The target is a TIGR02646 family protein from Myxococcota, and the sequence used here may represent just one domain of it. The site of interest is formed largely by loops, with adjoining helical segments and a small contribution from a strand. It presents a mixture of hydrophobic, polar and charged side chains to the binder, a nanobody (VHH).

Target sequence: MIHVAPQPEPADFDARVRQKGQEDLQGTDELRPHWRHCSLQLWAAYRGVCAYSCLYIPRGTGALTVDHLLPKSKQRALAYEWSNYRLACSRMNARKNAFEDVLDPFEVQDGWFALDLSTLQVTPGAGLPAQVQQRVQDTIDRLDLNDDEFITARTAYYDSYRDGDLAFRHLRKHFPFLAKELVRQGLVQP

Starting nanobody sequence: QVQLQESGGGLVQPGGSLRLSCAASGFLLNLYSIYWVRQAPEKGLEWVSVIRSGGRITYYADSVKGRFTVSRDNAKNTLYLQMNSLKPEDAAQYYCAKQDGGRDSDDYGVRGQGTQVTVSS

All structures and effects on binding described here are computed rather than measured, and may be mistaken. Residues are numbered sequentially along each chain, without an antibody numbering scheme. Each trial edits the baseline, the best design so far, and is compared with it. The first baseline is the starting nanobody, which cannot be placed on the target with confidence.

The first trial makes the edit Q99W in CDR3, and the design ranks worse. Tryptophan offers a much larger nonpolar surface than glutamine, but neither version has a reliable pose, so contacts cannot explain the difference. The edit is dropped.

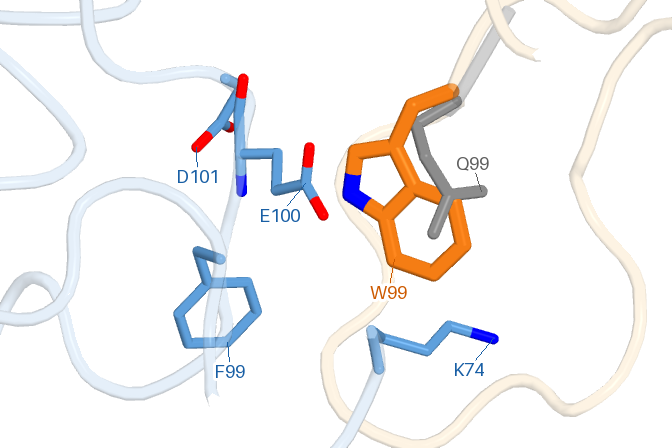
Q99W near target Lys74, Phe99, Glu100 and Asp101, with the old side chain in gray, the new one in orange and target residues in blue. Each close-up shows one of several predicted models, with close polar atoms joined by dashes; the text counts only contacts that most of the models share.

The second trial pairs Q99V with G101D and is also disfavored by the calculation. CDR3 gains a branched side chain and a negative charge while losing a flexible glycine. Its placement on the target remains uncertain, and the starting sequence stays as the baseline.

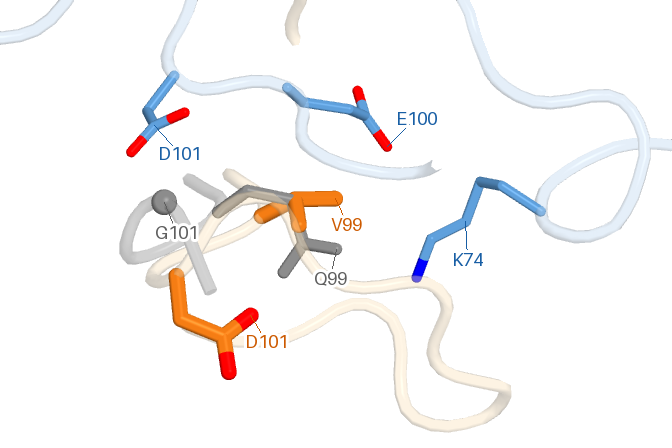
Q99V and G101D, with target Lys74, Glu100 and Asp101.

In the third trial, S33N in CDR1 and D104S in CDR3 are together predicted to be beneficial. A credible pose emerges, in which binder Asn33 rests against target Leu70 and hydrogen-bonds to target Glu100, while binder Ser104 just grazes target Lys74. The longer amide may reach the carboxylate more easily than serine does, and removing an aspartate may ease the approach to this acidic residue. The two contributions are not separated, and both edits enter the baseline.

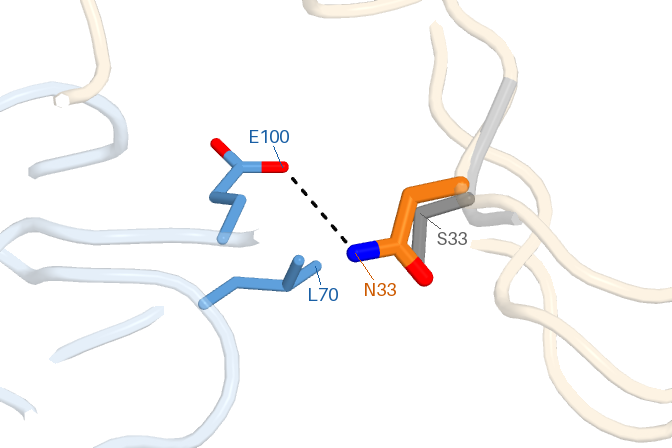
S33N beside target Leu70 and Glu100.

The fourth trial, Y59N in CDR2, ranks worse. The tyrosine lies against target Leu70 and Leu78 and forms hydrogen bonds to target Ser83 and the backbone of Asn84. Asparagine keeps only the Leu78 contact. A new hydrogen bond from binder Gln99 to the backbone of target Glu100 apparently fails to compensate in this background, and the tyrosine stays.

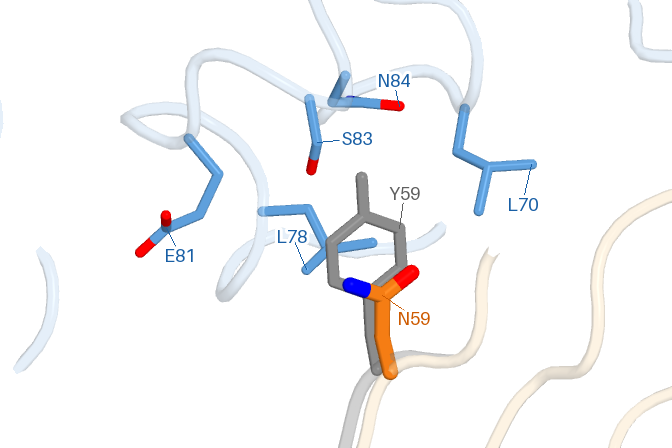
Y59N among target Leu70, Leu78, Glu81, Ser83 and Asn84.

Combining N33S with the CDR3 edit Y108F, the fifth trial is predicted to be strongly deleterious, and the pose becomes unreliable. Both edits alter hydrogen-bonding groups: the amide of binder Asn33, which engages target Glu100, and the hydroxyl of binder Tyr108, which engages target Gln75. Either loss could be responsible, and neither edit is kept.

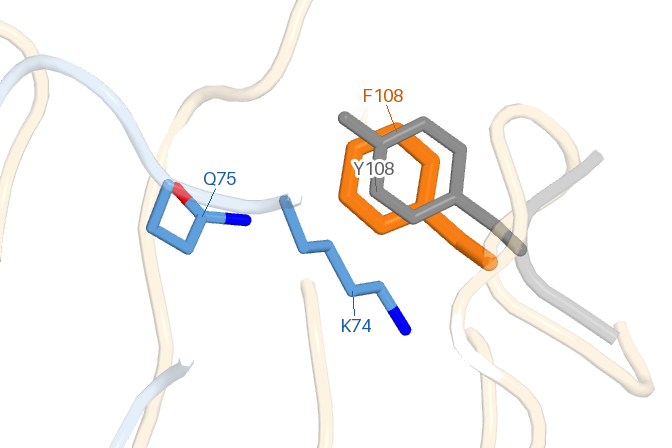
Y108F near target Lys74 and Gln75.

With S105A and Y108L, the sixth trial ranks far worse and is likewise set aside. In the baseline, binder Ser105 only brushes target Lys74, whereas binder Tyr108 makes the hydrogen bond to target Gln75 that leucine cannot supply. This trial and the previous one suggest that the tyrosine matters here, although each includes another edit and neither yields a dependable structure.

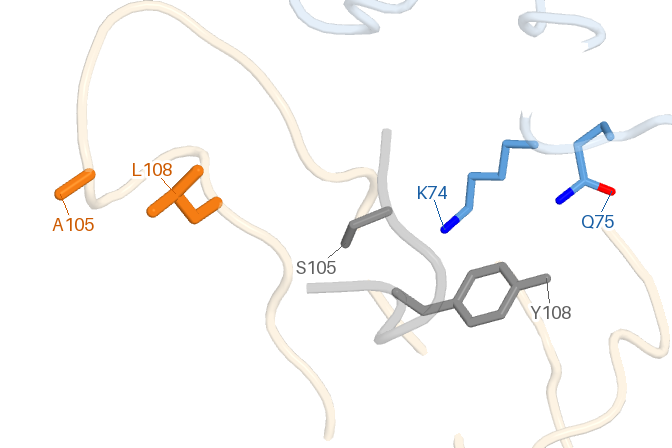
S105A and Y108L laid onto the earlier design's pose, with target Lys74 and Gln75.

The seventh trial introduces L28I in CDR1 with R52T and G54R in CDR2, and the calculation strongly disfavors it. Beforehand, binder Leu28 contacts target Gln131, and binder Gly54 lightly touches target Glu107. Binder Arg52 lies along target Leu69 and Leu70 and bonds to the backbone of Ser83, despite the nearby positive charge of target Arg86. Shortening this arginine or crowding the glycine position could disturb CDR2, but the variant has no trustworthy pose to show it. The baseline is unchanged.

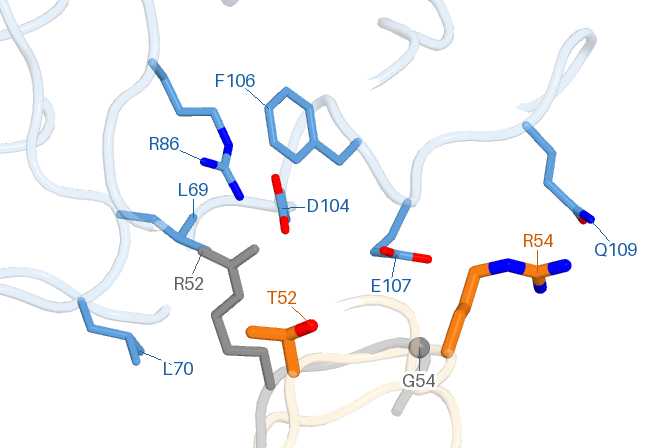
R52T and G54R, with target residues including Leu69, Leu70, Arg86 and Glu107.

In the eighth trial, a design carrying R56Q, Q99N and S104E is predicted to bind much more weakly and is discarded. Glutamine cannot preserve the salt bridge from Arg56 in CDR2 to target Glu107. The other edits shorten binder Gln99, which sits against target Glu100, and return a negative charge to binder position 104. Poorer charge complementarity is a plausible cause, though the new pose is too uncertain to confirm it.

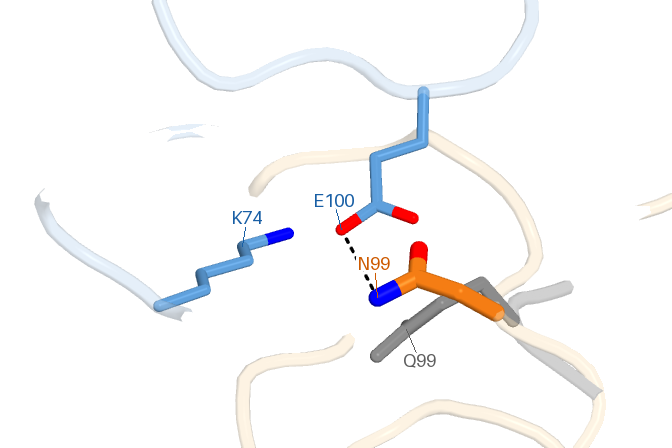
Q99N beside target Lys74 and Glu100.

The ninth trial, Y32E with Q99E, ranks worse, and the complex is again poorly defined. In CDR1, the ring of Tyr32 lies against target Arg135, and offering that arginine an opposite charge does not rescue the pair of edits. A glutamate at binder position 99 may also be repelled by target Glu100. Neither edit is carried forward.

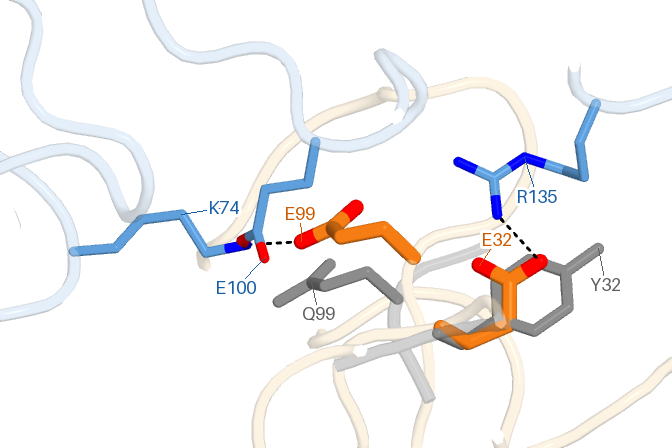
Y32E and Q99E, with target Lys74, Glu100 and Arg135.

The tenth trial makes the single edit T58S in CDR2, which ranks far better and joins the baseline. Neither threonine nor serine makes a persistent contact with the target, so direct contacts do not explain the gain. Removing the methyl group might let the neighboring binder residues settle more favorably.

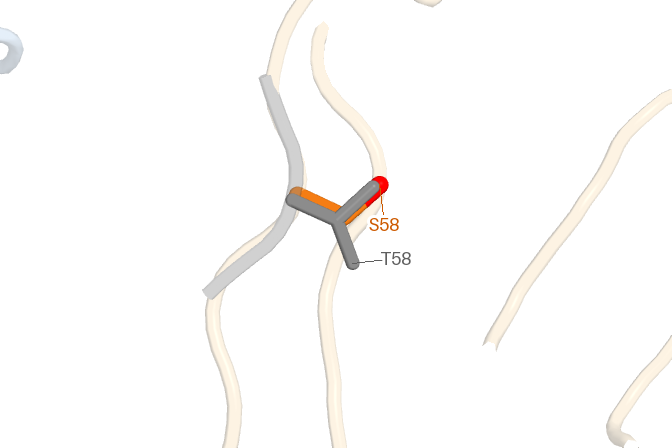
T58S, with no target residue close enough to be drawn.

L31D, Y35H and D107K, tested together in the eleventh trial, are predicted to be strongly deleterious and leave no reliable pose. In CDR1, Leu31 nestles against target Gln131, Val132 and Arg135, where aspartate would replace nonpolar packing with a charge that is costly to bury. Binder Tyr35 contacts target Gln75 and hydrogen-bonds to target Glu100, which the shorter histidine may not reach. Asp107 in CDR3 only skims target Lys74. The CDR1 edits seem the likelier causes, but none is isolated, and all are dropped.

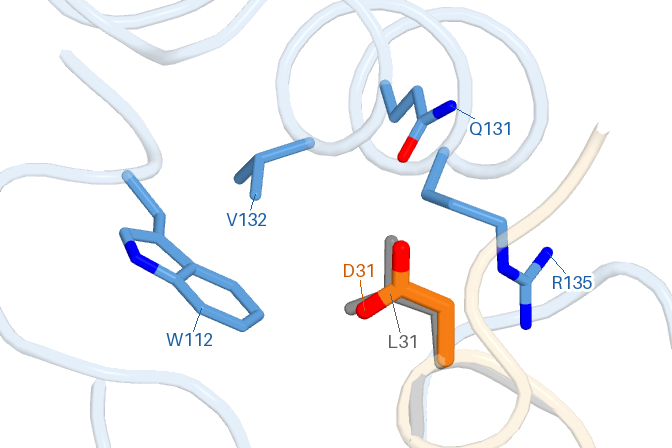
L31D laid onto the earlier design's pose, with target Trp112, Gln131, Val132 and Arg135.

The twelfth trial combines R52Y with S104N and ranks far worse, leaving the baseline in place. By now, binder Arg52 forms a salt bridge with target Asp104 as well as its bond to the Ser83 backbone. Tyrosine loses both, although it contacts target Leu69 and Leu70 and bonds to Asn84. Binder Ser104 sits against target Lys74, hydrogen-bonds to Glu100 and pairs backbone to backbone with Ala98, whereas asparagine merely brushes Ala98. The bond from binder Asn33 to target Glu100 also disappears, as does some CDR2 packing, suggesting that the disturbance spreads beyond the edited positions.

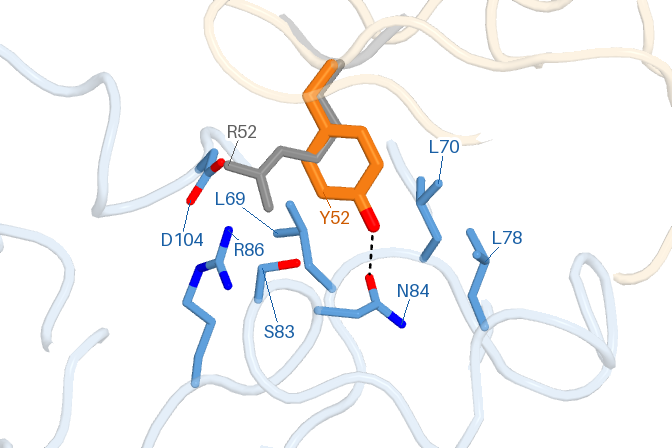
R52Y among target residues including Leu69, Leu70, Ser83, Asn84 and Asp104.

In the thirteenth trial, N30G, R52S and Y59N give a design predicted to bind more tightly, which becomes the baseline. Position 30 in CDR1 has no lasting target contact before or after. Binder Ser52 gives up the arginine's interactions but also avoids its likely repulsion by target Arg86. Binder Asn59 retains contact with target Leu78 and now hydrogen-bonds to target Gln75. Elsewhere, binder Leu31, Val50 and Arg56 gain packing against target Trp112, Gln75 and Pro6, respectively, while binder Tyr35 loses its contact with Gln75. Because Y59N alone is disfavored in the fourth trial, its effect may depend on its neighbors, or the accompanying edits may outweigh its cost.

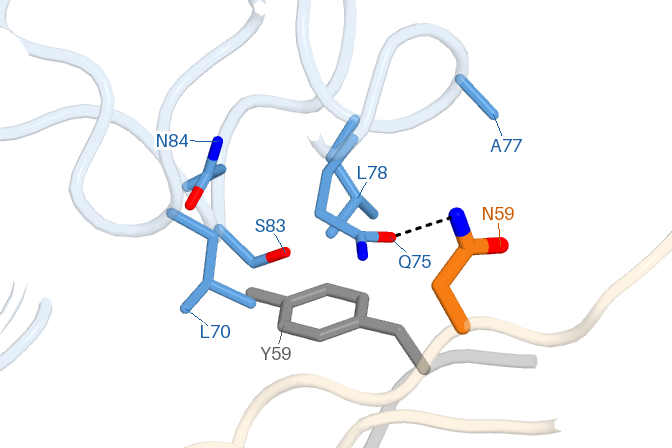
Y59N with target Leu70, Gln75, Ala77, Leu78, Ser83 and Asn84.

The calculation strongly disfavors the fourteenth trial, G54R with N59T, and can no longer place the binder confidently. Threonine may be too short to keep the bond from binder Asn59 to target Gln75, and arginine may not fit where binder Gly54 approaches target Glu107. Both variants containing G54R fare badly, although it is never tested alone. The edits are not retained.

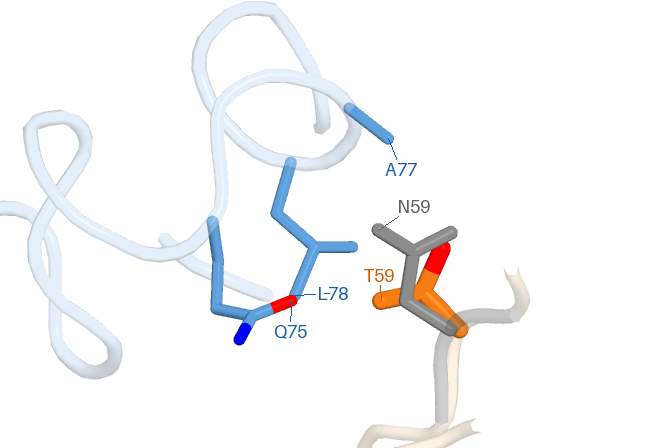
N59T near target Gln75, Ala77 and Leu78.

The fifteenth trial, N33S with R56L, is predicted to be deleterious, and the baseline stands. Binder Ser33 loses the hydrogen bond to target Glu100 and scarcely reaches target Leu70. Binder Leu56 makes only glancing contacts with target Pro6, Ser83, Phe106 and Glu107, in place of the arginine's packing and salt bridge. Weakening at both positions plausibly accounts for the decline.

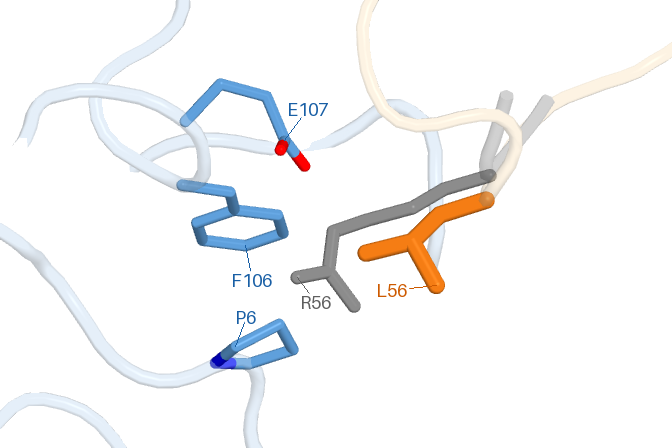
R56L beside target Pro6, Phe106 and Glu107.

In the sixteenth trial, Q99P is predicted to be roughly neutral. Glutamine and proline each make only marginal contact with target Glu100, suggesting that this CDR3 side chain contributes little to the current interface. The baseline keeps its glutamine.

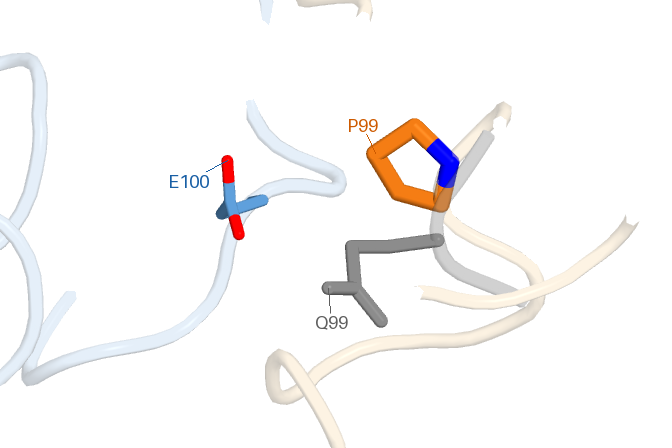
Q99P near target Glu100.

The best design overall is that of the thirteenth trial, which carries N30G, S33N, R52S, T58S, Y59N and D104S. It ranks far better than the starting nanobody, and its interface is predicted with confidence.

Final nanobody sequence: QVQLQESGGGLVQPGGSLRLSCAASGFLLGLYNIYWVRQAPEKGLEWVSVISSGGRISNYADSVKGRFTVSRDNAKNTLYLQMNSLKPEDAAQYYCAKQDGGRSSDDYGVRGQGTQVTVSS

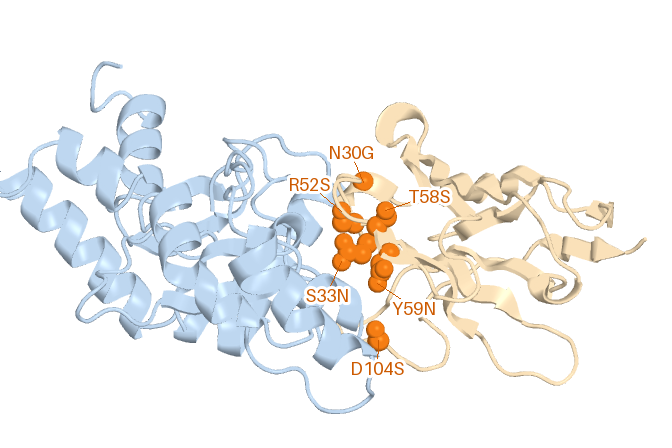
The whole final complex, with the target in pale blue, the binder in pale orange and side chains that differ from the start as orange spheres.

Taken together, the predictions favor a binder that surrounds target Glu100 with neutral hydrogen-bond donors, supplied here by Asn33, Tyr35 and a small Ser104, with a backbone bond from Gly102. They also favor a long, positive side chain at binder position 56, where arginine pairs with target Glu107 and lies against Pro6 and Phe106.

Nonpolar and aromatic residues provide much of the surrounding packing. Binder Leu28, Leu31 and Tyr32 cover the target patch formed by Trp112, Gln131, Val132 and Arg135. Binder Ile57 meets target Leu70 and Leu78, and binder Trp47 and Val50 rest against target Gln75. An asparagine at binder position 59 can bond to that glutamine, but appears in a favored design only alongside Gly30 and small serines at positions 52 and 58.

The changes to avoid are inferred from combined edits and are correspondingly tentative. On the binder, the calculation disfavors designs that put acidic residues at positions 31, 32, 99 or 104, enlarge Gly54, shorten Asn33, neutralize Arg56 or remove the hydroxyl of Tyr108, even though that tyrosine is not among the final contacts.